# Fitting a nanobody to a Tsi6 domain

How can a binder cover oily side chains while accommodating the charges beside them? This site on a Tsi6 domain-containing protein from Agarivorans poses that problem: leucine, alanine and phenylalanine share a helical face with aspartates, and the adjoining loops carry lysines. All structures and binding effects described here are inferred by computation rather than observed.

Target sequence: MNYSKLSASSGLALVEFSKKNISSIEEAIYDSILAQLTFISDEAKQGRNPRTSLPKGKTFTYGVLASRNFASPEELKLKGLLDEVTSHLYPEDYQ

Starting nanobody: EVQLVESGGGLVQPGGSLRLSCAASGRTFSTYFMGWYRQAPGKGRELVAGIDSLGDPIGYADSVKGRFTISRDNAKNTLYLQMNSLRPEDTAVYYCAFSTFDSSGDEVKFYIYWGQGTLVTVSS

Backbone model:
């Protein structure tokens, strides 16, 4: 896992999500994604794998939340930031 | 349950300074992100400044860079915003937000807690 790339991508996503510029997304969904990004960013900055910091058998849900709820062009830009995070969080699923 | 209480708002002349505080009360959780948001009348809520659990600022809104300083005291679970060189366009209700992580139950739960807001008015 490249912690520097994970920290950079999750930090960028965190900044954009913390702005809360898109009011069409249900607040509970938005806040869940924002909170997950803060956890991932902080763990990556400390050189810890965020996946192993979760209880065994538990996973992040931000990807499913975005897939189910993001559709507009602006929402899809935010989803693109999450996809970049995923590429560094699950590097074996990407080239 | 966590309650966030903002304080330090008020009326101030342009060029003045204020220091906002936000204290968490109730059950203690690990907090990760803390941030200040503001909402002017008729406008959407915008991020003013954010800070991570290491005490590193995540970002400042362009309109406040160089004038506002975010900081946190993890021992007191308290968030601060030092606002200098205040301008009329800084007039807004300021909200604090804390992200937390709870793994004690059946599922991992990620939360954002919001304060009720403190009014800052910058007017001559």
């Amino acid at each position: 896992m490249n912690y520097s790339k994970l920290s950079a991508s999750s930090g960028l996503a965190l900044v954009e999500f913390s702005k809360k510029n898109i009011s069409s997304i249900e607040e509970a969904i938005y806040d869940s994604i924002l909170a997950q990004l803060t956890f991932i960013s902080d763990e990556a900055k400390q050189g810890r794998n965020p996946r192993t910091s979760l209880p065994k058998g538990k996973t992040f849900t931000y990807g499913v939340l975005a897939s189910r709820n993001f559709a507009s062009p602006e929402e899809l830009k935010l989803k693109g930031l999450l996809d970049e995070v995923t590429s560094h969080l699950y590097p074996e699923d990407y080239q | 349950e966590v309650q966030l209480v903002e304080s330090g708002g008020g009326l101030v002349q342009p060029g003045g300074s204020l220091r906002l505080s936000c204290a968490a009360s109730g059950r203690t959780f690990s907090t990760y992100f803390m941030g200040w948001y503001r909402q002017a009348p008729g406008k959407g809520r915008e991020l003013v400044a954010g800070i991570d659990s290491l005490g590193d600022p995540i970002g400042y809104a362009d309109s406040v860079k160089g004038r506002f300083t975010i900081s946190r005291d993890n021992a007191k679970n308290t968030l601060y915003l030092q606002m200098n060189s205040l301008r009329p366009e800084d007039t807004a209700v300021y909200y604090c937000a804390f992200s937390t992580f709870d793994s004690s139950g059946d599922e991992v739960k990620f939360y954002i807690y919001w304060g009720q807001g403190t009014l800052v008015t910058v007017s001559s």

Residues are numbered sequentially along each chain, without an antibody numbering scheme. Each variant is made from, and compared with, the best design so far, called the reference.

## The loops facing the target helix

In what direction, if any, would I112S in the binder's CDR3 move binding? Sharply downward, by prediction. Ile112 rests against target Asp31, Leu34 and Ala35, whereas the serine variant has no reliable docked position. Serine probably lacks the branched bulk to cover this patch.

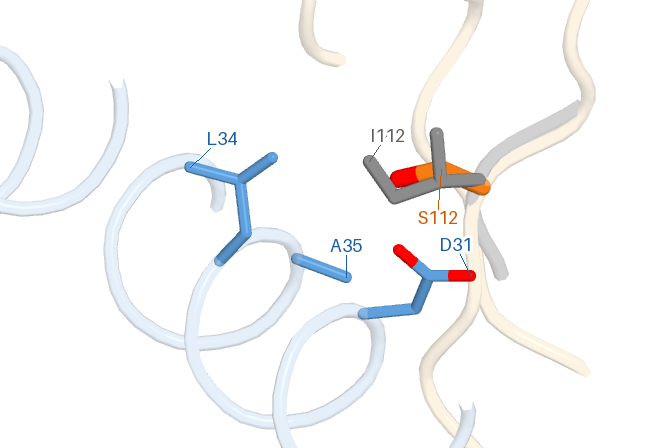
I112S beside target Asp31, Leu34 and Ala35, with the old side chain gray, the new one orange and target residues blue. Throughout, dashed lines are the polar contacts of just the one model drawn; the text counts only contacts that most of the models share.

Does binding survive F29S in CDR1 intact? Yes, and it is predicted to improve greatly, making this variant the reference. Neither side chain keeps steady contact with the target. Elsewhere, binder Tyr32 and Arg45 gain hydrogen bonds to the backbones of target Ala35 and Lys19, while binder Asp52 loses its salt bridge to target Lys45. The loop may settle differently, but no direct contact explains the gain.

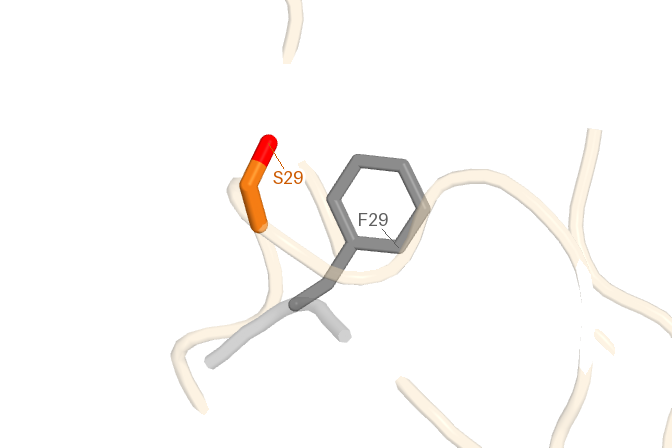
F29S, with no target residue near enough to draw.

Is F33N in CDR1 expected to enhance or reduce affinity? It is expected to reduce it greatly. Phe33 lies against target Thr38, while asparagine only grazes target Phe39 and Asp42. Binder Ile112 also loses contact with target Leu34, suggesting that the ring supports packing beyond its own position.

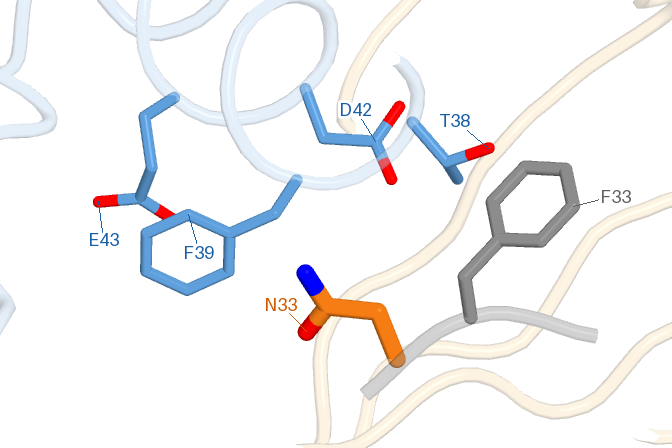
F33N with target Thr38, Phe39, Asp42 and Glu43.

Is F33D+E107W+V108Q+F110L likely to make the binder stickier? No, likely far less sticky. In the reference, Phe33 covers target Thr38, Glu107 and Val108 lie by target Lys58, and Phe110 nestles among target Ala35, Gln36, Phe39 and Phe60. The variant cannot be placed confidently. Losing both phenyl rings is a plausible cause, though no substitution is isolated.

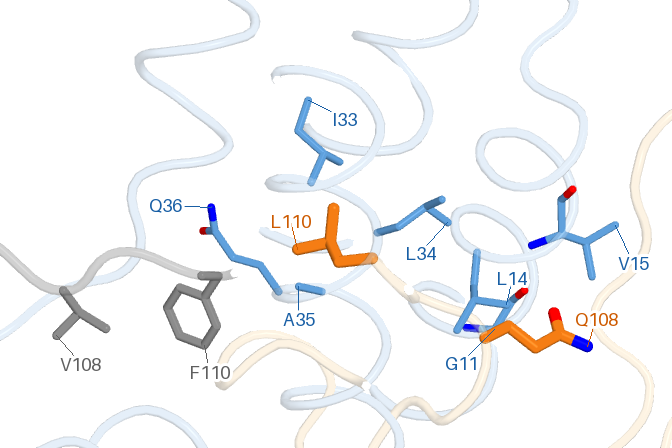
V108Q+F110L laid onto the earlier design's pose, with target residues including Leu34, Ala35 and Gln36.

## The target loop and the acidic rim

Should we expect D106P in CDR3 to keep, gain or lose binding? It is likely to lose a great deal. Aspartate and proline both make a backbone hydrogen bond to target Lys58, so that contact does not explain the result. Proline's rigid ring may strain the loop, and distant contacts do change: binder Leu47 leaves target Leu14, and binder Ile58 leaves target Asp42.

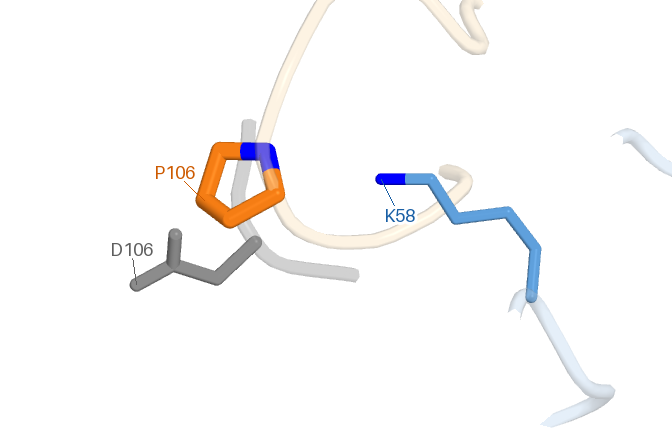
D106P beside target Lys58.

Which way, if any, would Y32K+L54S+S99M+F101R move binding? Steeply downward, in the model. Tyr32 bonds to the backbone of target Ala35 and leans on target Phe39, whereas lysine merely brushes target Asp42. Binder position 54 has no steady contact either way. Met99 gains packing against target Thr38, and Arg101 keeps contact with target Phe39 while bonding to the backbone of target Ser53. These additions may be too little to replace the tyrosine.

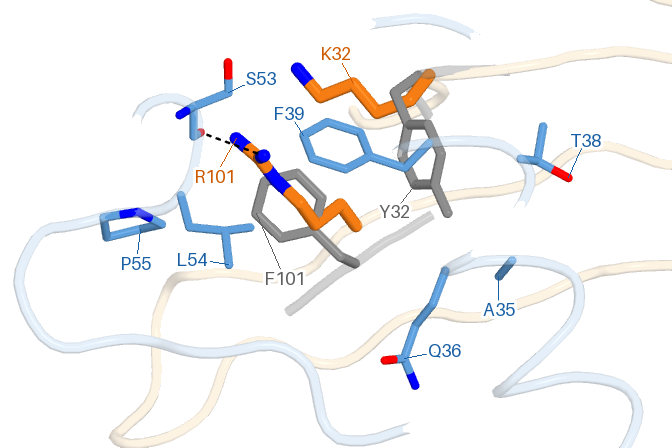
Y32K+F101R with target residues including Ala35, Phe39 and Ser53.

Does binding survive S103H+G105E+D106P+I112V in CDR3? No, it is predicted to weaken severely. The reference touches target Pro55 through Ser103, bonds to target Lys58 through the backbones of Gly105 and Asp106, and covers the helix with Ile112. No dependable arrangement emerges for the variant. D106P is already unfavorable alone, so we learn little about the other substitutions.

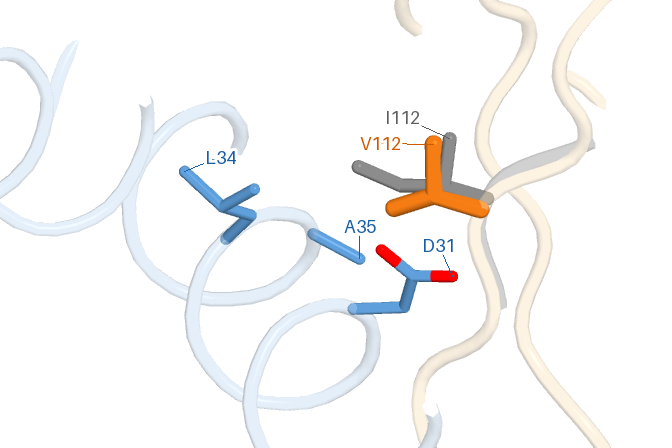
I112V laid onto the earlier design's pose, beside target Asp31, Leu34 and Ala35.

Is Y32R expected to be affinity-enhancing or affinity-reducing? The prediction is strongly reducing. Arginine gives up tyrosine's contacts with target Ala35 and Phe39, instead meeting target Asp42 and forming a salt bridge with Glu43, close to the target's positive Arg48. An ion pair beside a like charge seems a poor trade for ring packing and a hydrogen bond.

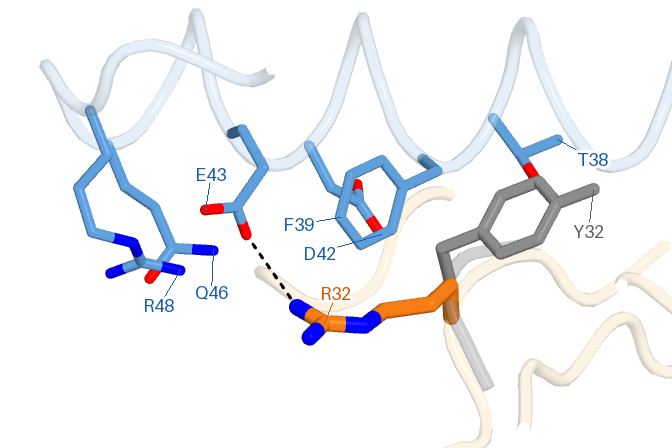
Y32R with the old binder laid onto the new pose, near target Phe39, Asp42, Glu43 and Arg48.

Is S99D+D106E+V108L+I112A in CDR3 likely to make a stickier binder? No, likely a much less sticky one. The reference's Ser99 skims target Ala35 and Thr38, while its Asp106 and Val108 engage target Lys58. The variant's placement is too uncertain to assign contacts. Putting a charge by the helix while trimming Ile112 to a methyl group may spoil the fit.

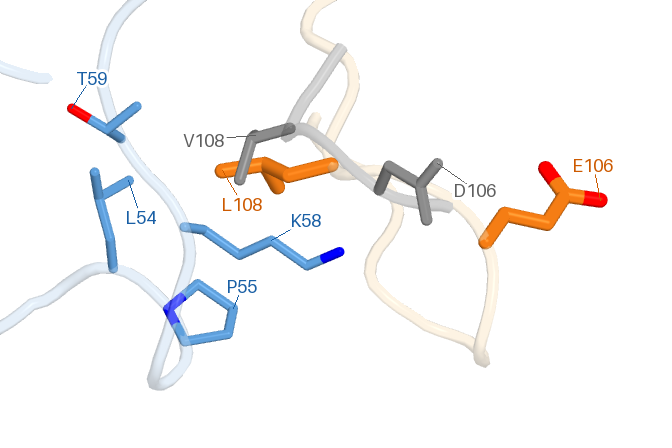
D106E+V108L with target Leu54, Pro55, Lys58 and Thr59.

Would D52N in CDR2 keep, gain or lose binding? It is likely to gain, and it joins F29S in the reference. Asp52 hydrogen-bonds to target Gln46 but sits near the negative target Asp42. Asparagine, similar in size but neutral, only lightly touches both. Relief of repulsion plausibly outweighs the lost bond.

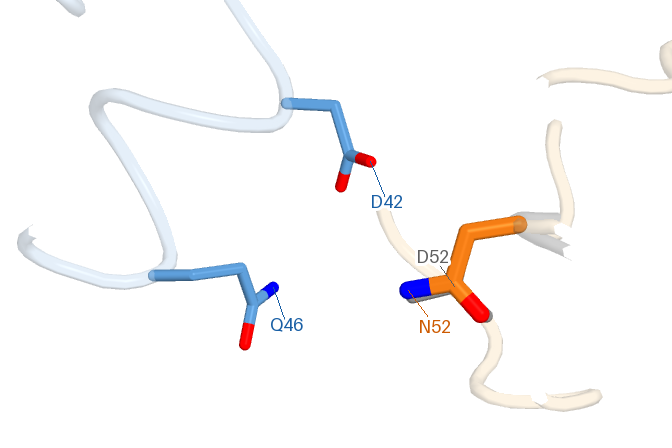
D52N beside target Asp42 and Gln46.

## The surface around target Ala35 and Phe39

In what direction would Y32D+V108L+F110V+I112L move binding, if at all? Far downward, by computation. The binder shifts, and its Asp32 lacks tyrosine's hydrogen bond and approaches the like-charged target Asp42. Binder Leu108 reaches more of the target, but Val110 no longer meets target Phe39 or Phe60, and Leu112 retains only target Asp31. Extra contact at the loop apparently cannot offset these combined changes.

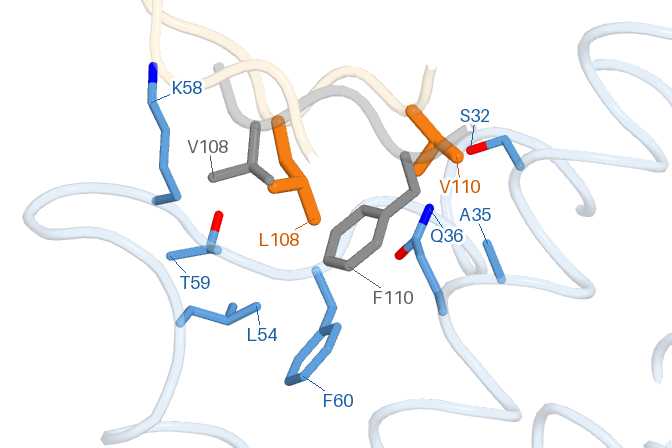
V108L+F110V with target residues including Ser32, Ala35, Gln36, Lys58 and Phe60.

Does binding come through Y32L+F33A+I58L+S103G intact? No, it is expected to weaken greatly. Leu32 still meets target Phe39 but has no hydroxyl to bond with target Ala35. Ala33 and Gly103 only skim target Thr38 and Pro55, respectively, and Leu58 loses isoleucine's contacts with target Asp42 and Lys45. The cost may be spread across these loosened contacts.

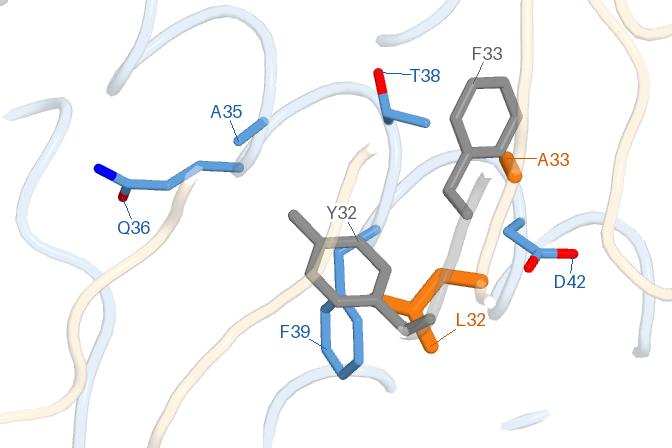
Y32L+F33A with target Ala35, Gln36, Thr38, Phe39 and Asp42.

Is I58T+S99F+F101V+S103L expected to enhance or reduce affinity? It is expected to enhance it, and all four substitutions enter the reference. Where Ser99 hardly reaches the helix, Phe99 covers target Leu34, Ala35 and Thr38. Leu103 keeps contact with target Pro55 and adds a backbone hydrogen bond to target Lys58. Meanwhile, Val101 loses the ring's contacts with target Phe39 and Pro55, and Thr58 only grazes target Lys45. Better coverage of the helix is an attractive explanation, but the credit belongs to the set.

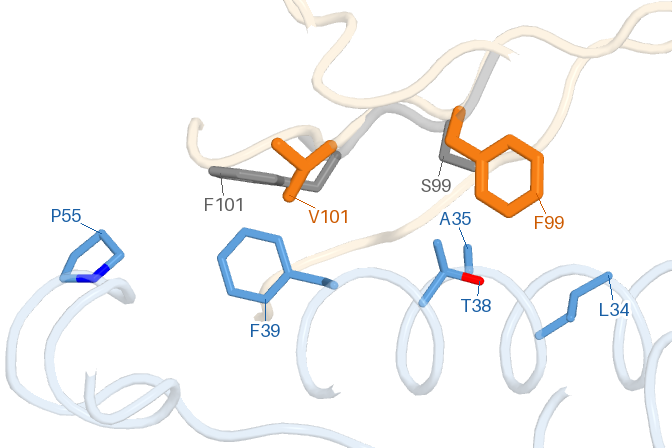
S99F+F101V with target Leu34, Ala35, Thr38, Phe39 and Pro55.

Is I112T likely to make the binder stickier? No, binding is likely about unchanged, and the reference keeps isoleucine. Threonine lets go of target Leu34 and Ala35 but stays against target Asp31 and hydrogen-bonds to its backbone. Unlike serine, it shares isoleucine's branching next to the backbone. That shape, or binder Phe99 now covering the same patch, may explain why it is tolerated.

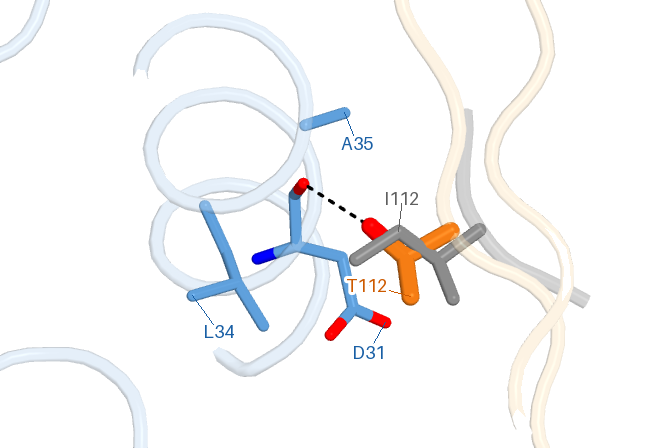
I112T beside target Asp31, Leu34 and Ala35.

Should Y32F+V108F+F110G+I112Q keep, gain or lose binding? It is likely to lose heavily. The variant has no trustworthy docked structure. It removes the hydroxyl of binder Tyr32 and the whole side chain of Phe110, enlarges Val108 beside target Leu54 and Lys58, and replaces Ile112 with a longer, polar residue. Any of these could contribute.

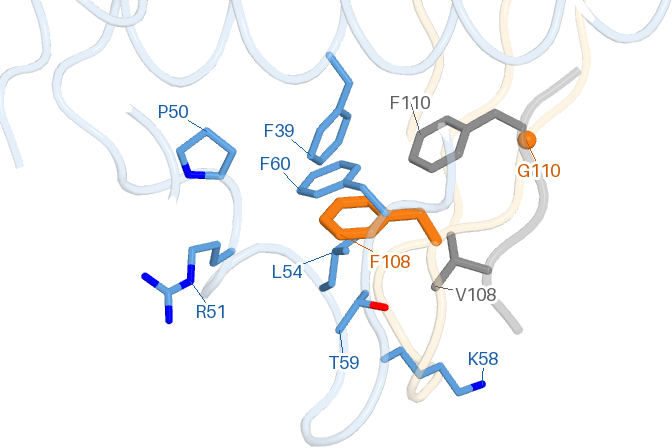
V108F+F110G laid onto the earlier design's pose, with target residues including Phe39, Leu54, Lys58 and Phe60.

Which way, if any, would F110Q move binding? Strongly downward, according to the prediction. Phe110 fits among target Ala35, Gln36, Phe39 and Phe60, and with glutamine no convincing complex emerges. A flexible polar amide probably cannot replace a flat, oily ring among these aromatic neighbors.

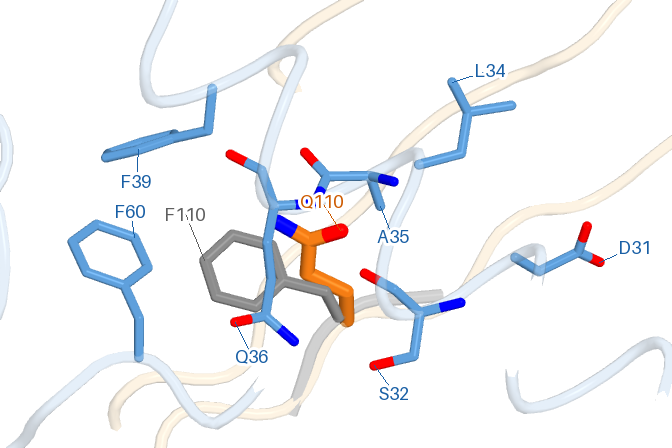
F110Q laid onto the earlier design's pose, with target residues including Ala35, Gln36, Phe39 and Phe60.

## The whole interface

The best design carries F29S+D52N+I58T+S99F+F101V+S103L. Its interface is modelled with confidence, and it is predicted to bind far better than the starting nanobody.

Final sequence: EVQLVESGGGLVQPGGSLRLSCAASGRTSSTYFMGWYRQAPGKGRELVAGINSLGDPTGYADSVKGRFTISRDNAKNTLYLQMNSLRPEDTAVYYCAFFTVDLSGDEVKFYIYWGQGTLVTVSS

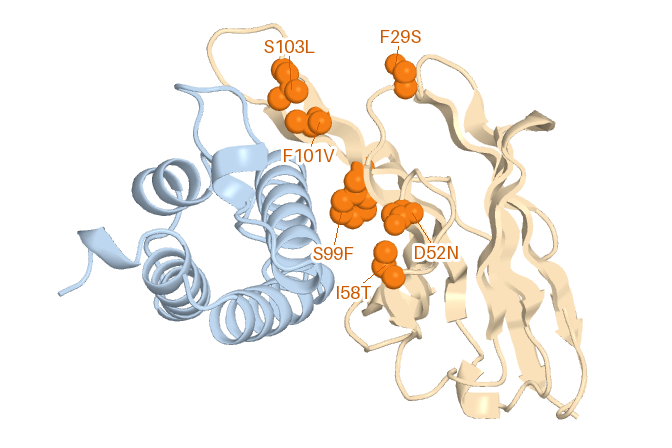
The final complex, with the target pale blue, the binder pale orange and side chains that differ from the start as orange spheres.

The predictions favor a binder that covers the target helix with aromatic side chains: Tyr32 to meet target Phe39 and bond to the Ala35 backbone, Phe33 over target Thr38, and Phe110 beside target Phe39 and Phe60. Binder Phe99 and Leu103 are favored as part of a set with Thr58 and Val101. Position 112 suits a branched side chain, either isoleucine or, in the final background, threonine.

Around this center, the predictions favor serine at binder position 29 and neutral asparagine at 52. The modelled edges are held by CDR3 backbone bonds to target Lys58, framework Arg45 against target Ser18 and Lys19, and framework Trp114 bonded to target Asp31. The changes to avoid in the binder are proline at 106, serine at 112, negative charge near target Asp42, and loss of the rings at 32, 33 or 110.